The target was small ribosomal subunit protein uS5 from Katanobacteria.

Target sequence: MNKMQENKNTKNNNFKDKRPQQDHGGIEDRVLKIRRVSTKRAGGSSFHFSALTASGDHAGNVGVAIAKSKENINAIRKSKDKARRQMINVEITKDGSIPHEVYIKNGASKLFLKPAPLGAGIIAGGSVRQILELAGIKNVSAKIIGTNNQISNAYTLIDALKSLRKLNYKGASVKPVIEEETE

Starting minibinder sequence: DKLPEEARSRLLTEVLFAYQEGKFKKARGLRIAIRRRYRALTGKDVSEKELSDLAKRFREIVGDPALYDDQ

Structure prediction before any mutation:
Amino acid sequence: MNKMQENKNTKNNNFKDKRPQQDHGGIEDRVLKIRRVSTKRAGGSSFHFSALTASGDHAGNVGVAIAKSKENINAIRKSKDKARRQMINVEITKDGSIPHEVYIKNGASKLFLKPAPLGAGIIAGGSVRQILELAGIKNVSAKIIGTNNQISNAYTLIDALKSLRKLNYKGASVKPVIEEETE
Amino acid sequence: DKLPEEARSRLLTEVLFAYQEGKFKKARGLRIAIRRRYRALTGKDVSEKELSDLAKRFREIVGDPALYDDQ
């Protein structure tokens, strides 16, 4: 390898899989849950895959979606494409948080979100944490009450985020930059 | 021999289920999971190049930052 100055990483530390950088301006995707689903026992095509993914720009836009395919990788790709098309917008406060508490229920899935002060971080686990990160929310507490089903909780979280008021909701003199999201 | 695309997809799918089940969380565990399943599928040990390629593909599919080595 040539001169010492040009290759100064710590020798061939052979399993160094360094994280790519400079993707924070674009949309990032995460696989949240995959499932193998059986539909028939006798036919040849007995199985398909279901993939739950989330996508977000770390700047208030985030979406989740589920898709199916006979091949898992295709289910994931379809799901990512769908999540990117289904993004919602959350107005993030100046402290990197949400504007108010929200409690929401969808069947057995129940979530309670609270604003958190600057520096508190995301206090949440599982799919909920990943979706909040992708949305660009930096300081929030999210309590998962009820089911641990990651699919249900992901959609319940999206519903909670959709229910948040715009930051300038009380001032008739300041309008939102963009109209409220509708389906 | 490098795996046909169908076999690669099957391998990565099994690694995905292992990841989802919590059998590994970080880059080292990912490499172990690939090695084990590659051997089960082919009867041969995976080359370091193919391991690196499969791990890279897996990380891109999943998107979890924890699957990269720390600096």
């Amino acid at each position: 390898m040539n001169k010492m100055q040009e290759n100064k990483n710590t020798k061939n530390n052979n399993f160094k899989d360094k994280r790519p950088q400079q993707d924070h301006g674009g949309i990032e995707d995460r696989v949240l849950k995959i499932r193998r689903v059986s539909t028939k026992r006798a036919g040849g095509s007995s199985f398909h895959f279901s993939a739950l993914t989330a996508s977000g720009d770390h700047a208030g836009n985030v979406g989740v979606a589920i898709a199916k395919s006979k091949e898992n990788i295709n289910a994931i790709r379809k799901s990512k494409d769908k999540a990117r098309r289904q993004m919602i917008n959350v107005e993030i406060t100046k402290d990197g948080s949400i504007p108010h508490e929200v409690y929401i229920k969808n069947g057995a899935s129940k979530l309670f979100l609270k604003p958190a002060p600057l520096g508190a971080g995301i206090i949440a686990g599982g799919s909920v944490r990943q979706i909040l990160e992708l949305a660009g929310i930096k300081n929030v507490s999210a309590k998962i009450i009820g089911t641990n089903n990651q699919i249900s909780n992901a959609y319940t979280l999206i519903d909670a985020l959709k229910s948040l008021r715009k930051l300038n909701y009380k001032g008739a003199s300041v309008k939102p930059v963009i109209e409220e999201e509708t389906e | 021999d490098k795996l046909p695309e169908e076999a690669r997809s099957r391998l990565l799918t099994e690694v995905l289920f292992a990841y989802q089940e919590g059998k590994f969380k970080k880059a080292r565990g990912l490499r172990i999971a690939i090695r084990r399943r590659y051997r089960a599928l082919t009867g041969k040990d995976v080359s370091e190049k193919e391991l690196s390629d499969l791990a890279k593909r897996f990380r891109e599919i999943v998107g979890d930052p924890a699957l990269y080595d720390d600096q």

All structures and binding effects described here were predicted by computation rather than measured.

The first trial made two swaps in the binder, F17D and Y68D. Phe17, in helix 1, lay against the target's Ile34, Arg35, Arg36 and Phe49, while Tyr68, in the C-terminal loop, rested on target Asp17, Lys18 and Arg19. By the model, the variant was far less likely to bind, and it was discarded. No reliable placement on the target emerged. Putting a carboxylate against Ile34 and Phe49 was plausibly costly, though neither swap was tested alone.

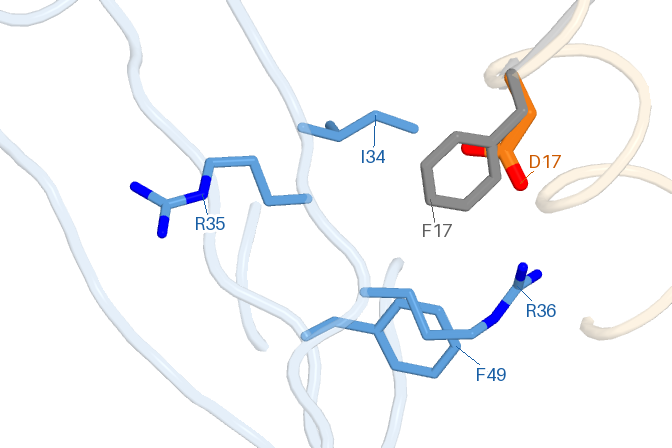
F17D laid onto the earlier pose, with the old side chain gray, the new one orange, and target Ile34, Arg35, Arg36 and Phe49 blue. Throughout, dashed lines are the polar contacts of just the one model drawn; the description keeps to bonds found in a majority of the models.

The second trial paired E14F in helix 1 with R59N in helix 3. Binder Glu14 had formed a salt bridge with target Arg36, and binder Arg59 another with target Asp17. The pair was expected to reduce affinity greatly and was dropped. The complex could not be modelled with confidence, so it was unclear whether the lost charges or the particular replacements were responsible.

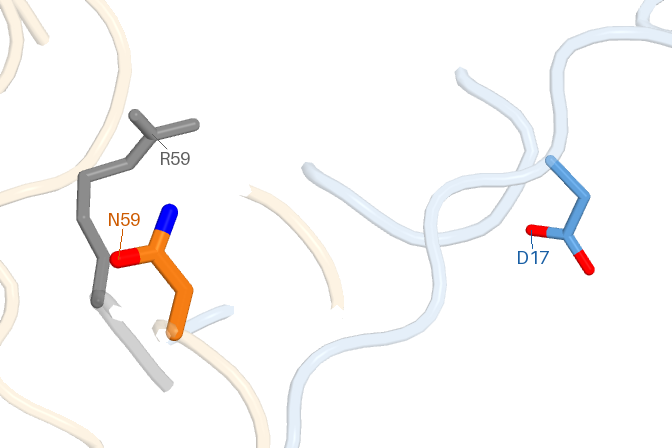
R59N, shown with target Asp17.

In the third trial, Q20F replaced a helix 1 glutamine that touched target Lys33 and Ile34 and hydrogen-bonded to the Ile34 backbone. This variant was more likely to bind, by the model, and became the working design. Phe20 lay along the target strand across Val31, Leu32, Lys33 and Ile34. Covering this largely nonpolar stretch with an aromatic ring apparently outweighed the lost hydrogen bond.

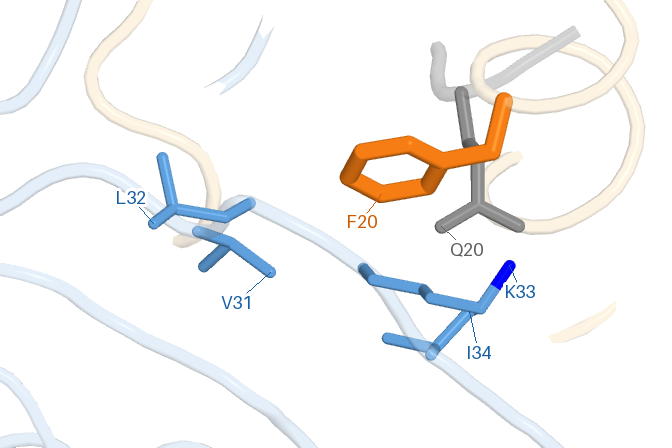
Q20F beside target Val31, Leu32, Lys33 and Ile34.

The fourth trial combined T13N with Y68D. Thr13, in helix 1, contacted target Phe49 and Asn72, and Tyr68 met target Lys18 and Arg19. A large reduction in affinity was expected, and neither swap was kept. The model found no dependable binding arrangement. Asparagine lacks threonine's methyl group and may have suited the Phe49 ring poorly, although the loop swap could have contributed.

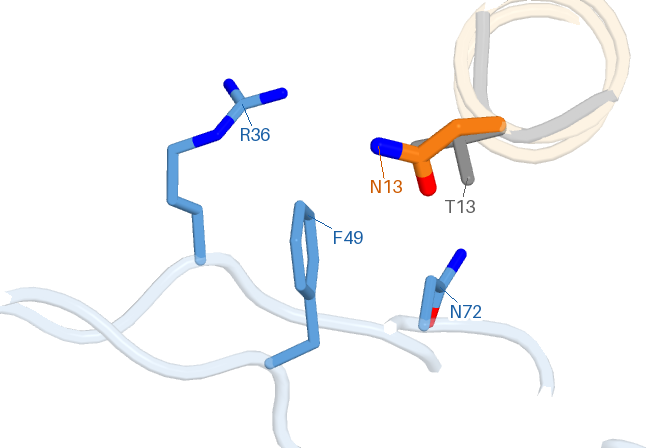
T13N laid onto the earlier pose, with target Arg36, Phe49 and Asn72.

The fifth trial tested E60W in helix 3, where Glu60 hydrogen-bonded through its backbone to target Lys80. The swap was expected to reduce affinity and was set aside. Trp60 kept the same bond, so the contacts did not explain the result. Losing a negative charge near the lysine, while adding a large ring that found no partner, was one possible cause.

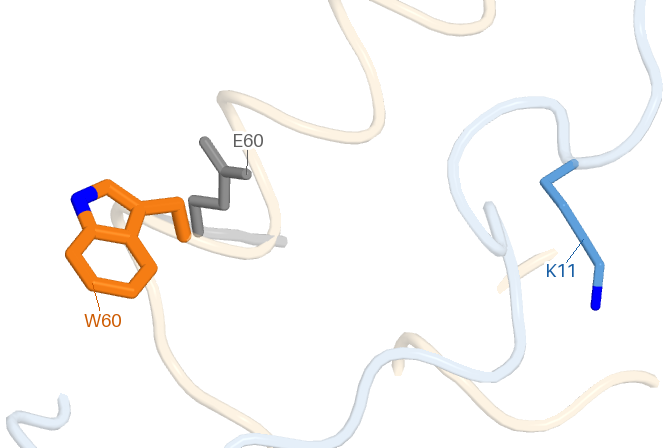
E60W, shown with target Lys11.

Y19R and Y68D made up the sixth trial. Tyr19, in helix 1, had no consistent target partner, while Tyr68 still lay against target Lys18 and Arg19. By the model, the variant was about as likely to bind as the working design, which was retained. Neither new residue held a contact. Unless Y19R had compensated, the Tyr68 contacts were dispensable, which pointed to F17D and T13N as the likelier causes of the losses in the first and fourth trials.

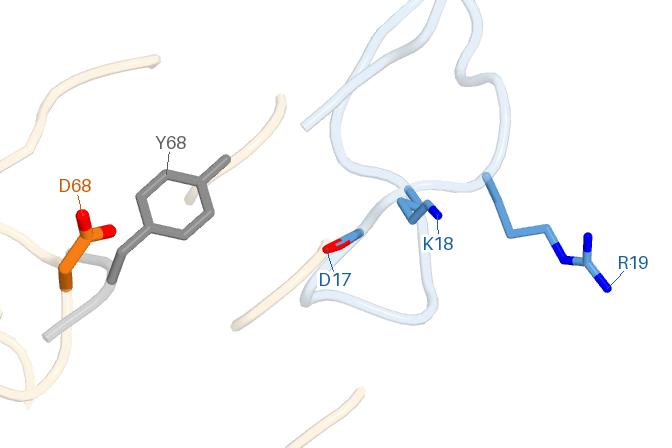
Y68D with target Asp17, Lys18 and Arg19.

The seventh trial introduced E14Q and L16M, both in helix 1. Glu14 by then had no lasting contact, and Leu16 only grazed target Ile34, Asn72, Ile73 and Ile76. Together the swaps were expected to enhance affinity, and both entered the working design. Gln14 remained unengaged, whereas Met16 settled against Ile34 and Ile76. The longer, flexible methionine probably reached these nonpolar side chains more easily, but its effect was not separated from that of removing the charge at position 14.

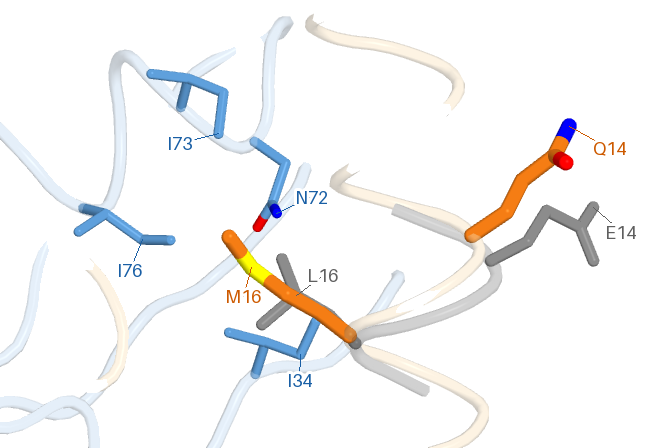
L16M and E14Q with target Ile34, Asn72, Ile73 and Ile76.

The eighth trial altered the same helix with S9E and T13V. Ser9 lightly brushed target Ile73, while Thr13 sat against target Phe49 and Asn72 and now hydrogen-bonded to the latter. The model made this variant less likely to bind, and it was not adopted. The binder moved elsewhere, with Glu9 on target Tyr103 and Val13 on target Glu101 and Tyr103. Valine resembles threonine in shape but has no hydroxyl, so losing the bond to Asn72 may have helped dislodge the helix.

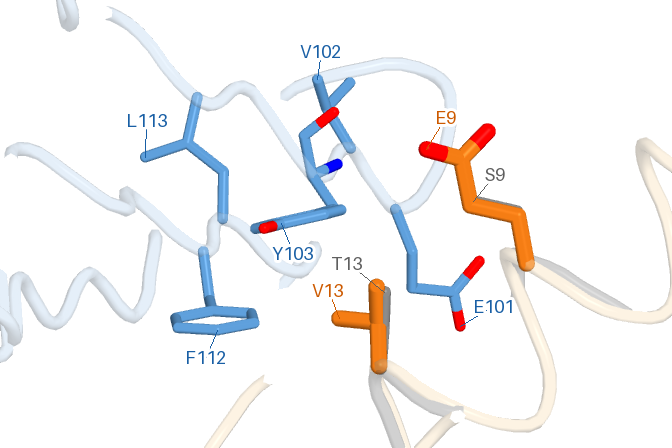
T13V and S9E, with the old binder laid onto the new pose beside target Glu101, Val102, Tyr103, Phe112 and Leu113.

In the ninth trial, G63F changed the loop glycine just after helix 3, which skimmed target Glu28, Asp29 and Arg30. Affinity was expected to fall sharply, and the glycine stayed. The binder took a different pose in which Phe63 had no stable partner. The original arrangement may have needed glycine's small size or its unusual backbone freedom.

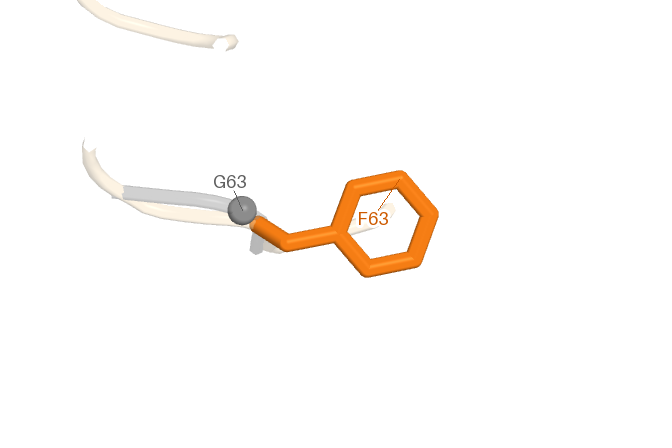
G63F, with the old binder laid onto the new pose and no target residue near enough to draw.

The tenth trial joined V62A with Q71K. Val62, at the end of helix 3, shared a backbone hydrogen bond with target Val31, and the terminal Gln71 had no regular contact. The variant was much less likely to bind, by the model, and was rejected. It could not be placed reliably. Since alanine can form the same backbone bond, the valine side chain may have helped position this segment, though the added lysine could also have mattered.

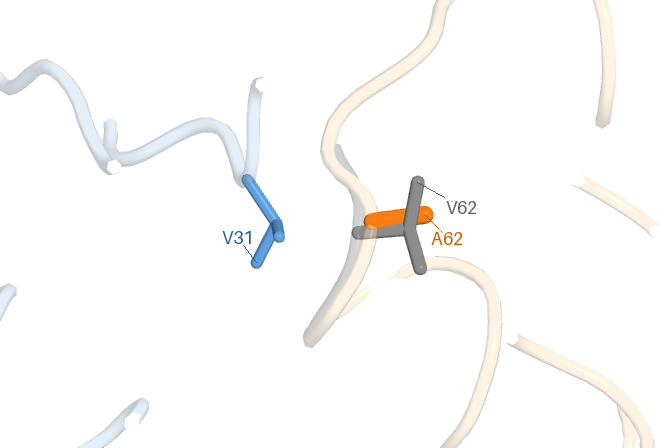
V62A laid onto the earlier pose, with target Val31.

The eleventh trial made V62M and G63Q, changing the valine bonded to target Val31 and the glycine beside target Glu28, Asp29 and Arg30. These swaps were expected to reduce affinity severely, leaving the working design unchanged. Again no convincing complex formed. Taken with the two preceding trials, this suggested that the junction of helix 3 and the loop tolerated little change in shape.

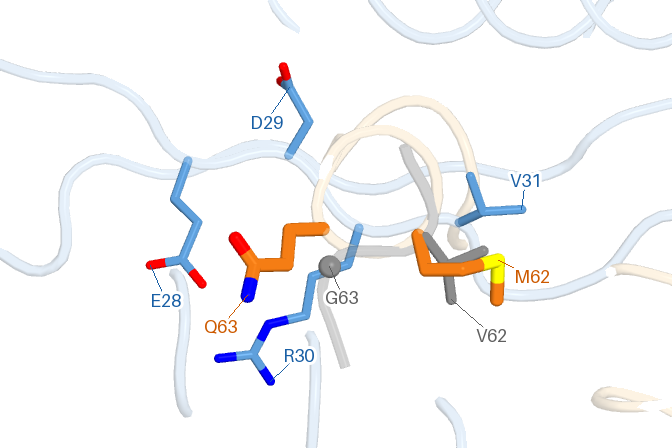
G63Q and V62M laid onto the earlier pose, with target Glu28, Asp29, Arg30 and Val31.

R59A and D69I came together in the twelfth trial. Arg59 now made only glancing contact with target Asp17. Asp69, in the loop, touched target Lys16 and Asp17 and shared a backbone hydrogen bond with Asp17, bringing like charges close together. The variant was more likely to bind, by the model, and became the working design. Neither Ala59 nor Ile69 engaged the target, but the pose shifted. Binder Gly63 gained a backbone hydrogen bond to target Arg30, while binder Pro65 left target Arg19 and binder Tyr68 left target Asp17 and Arg19. Relief of the charge repulsion may have let the loop settle more favorably, although neither swap could be credited alone.

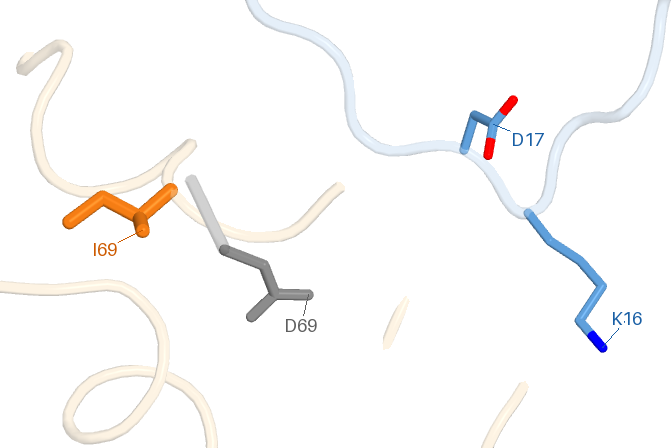
D69I with target Lys16 and Asp17.

The thirteenth trial combined T13V with Y68D. Thr13 still met target Phe49 and hydrogen-bonded to Asn72, and Tyr68 now leaned on target Pro20. A steep reduction in affinity was expected, so both swaps were dropped. The binder relocated, with Val13 against target Glu101, Val102, Tyr103 and Phe112 and Asp68 unengaged. Both variants carrying T13V had thus changed pose, strengthening the inference that the threonine hydroxyl helped locate helix 1.

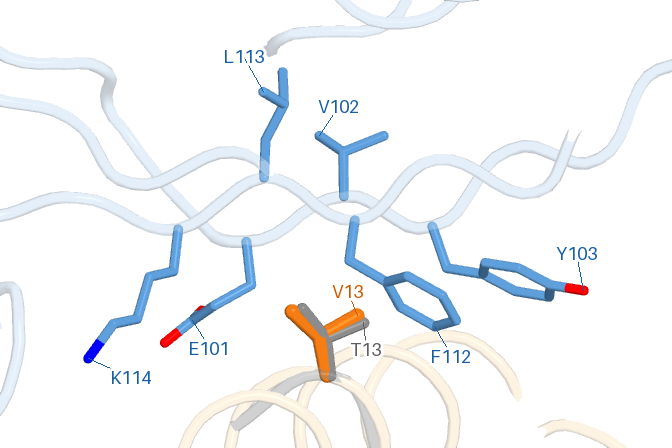
T13V, with the old binder laid onto the new pose beside target Glu101, Val102, Tyr103, Phe112, Leu113 and Lys114.

In the fourteenth trial, S9L and M16F replaced the serine at the edge of target Ile73 and the methionine resting on target Ile34 and Ile76. The pair was expected to reduce affinity and was not carried forward. In a different pose, Leu9 met target Tyr103, and Phe16 met target Phe112, Lys143 and Ile145. A rigid ring may have fitted poorly against the two isoleucines. However, both variants that replaced Ser9 had also moved, so that position could have shared responsibility.

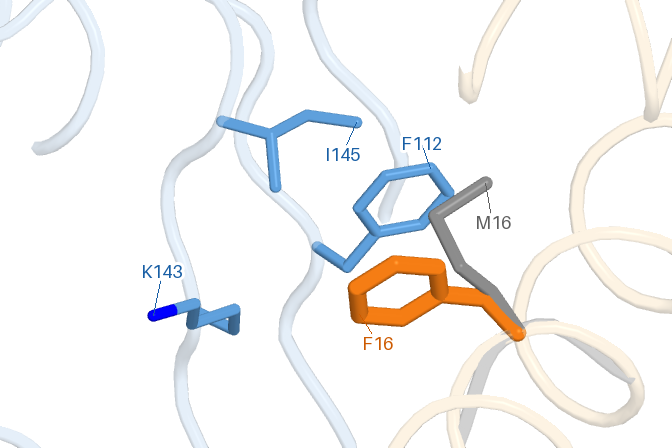
M16F, with the old binder laid onto the new pose beside target Phe112, Lys143 and Ile145.

The fifteenth trial paired F20Q with R31E. Phe20 covered target Val31 through Ile34, whereas the binder's Arg31, in helix 2, had no persistent contact. By the model, binding became far less likely, and the working design stood. Gln20 regained its hydrogen bond to the Ile34 backbone but otherwise lay only against Lys33, and Glu31 found no partner. This agreed with the third trial in favoring nonpolar coverage, although the charge reversal may have added to the loss.

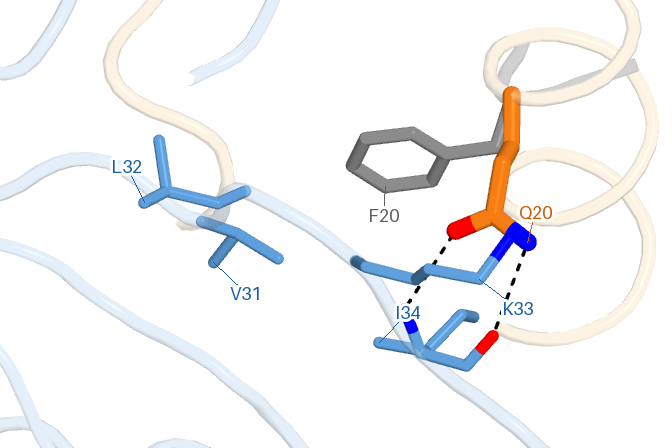
F20Q beside target Val31, Leu32, Lys33 and Ile34.

The best design overall came from the twelfth trial and carried E14Q, L16M, Q20F, R59A and D69I. By the model, it was far more likely to bind than the starting design, and its interface was predicted with confidence.

Final sequence: DKLPEEARSRLLTQVMFAYFEGKFKKARGLRIAIRRRYRALTGKDVSEKELSDLAKRFAEIVGDPALYIDQ

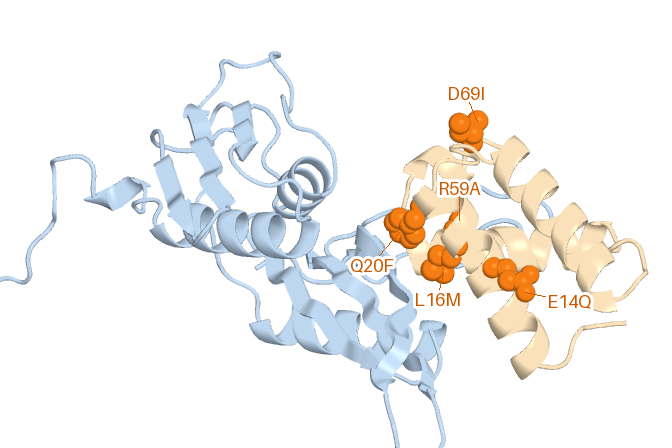
The final complex, with the target pale blue, the binder pale orange and the side chains that differ from the start as orange spheres.

The predictions favored a binder whose first helix presented a mostly nonpolar face to the target strand from Val31 to Arg36 and to nearby Phe49 and Ile76. The clearest preference was for an aromatic ring at binder position 20. Paired swaps also supported an aromatic ring at 17, a flexible hydrophobic side chain such as methionine at 16, and threonine at 13, which both touched target Phe49 and hydrogen-bonded to Asn72. A second anchor came from binder Ile61, Val62 and Gly63, whose backbones bonded to target Lys80, Val31 and Arg30 respectively, with Ile61 also resting on target Ile76. Contacts with the target loop from Lys16 to Arg19 appeared expendable. The predictions argued against tryptophan at 60 and bulk at 63 and, less directly, against a negative charge at 17, a ring at 16, replacing Thr13 or Val62, and leaving an acidic side chain next to target Asp17.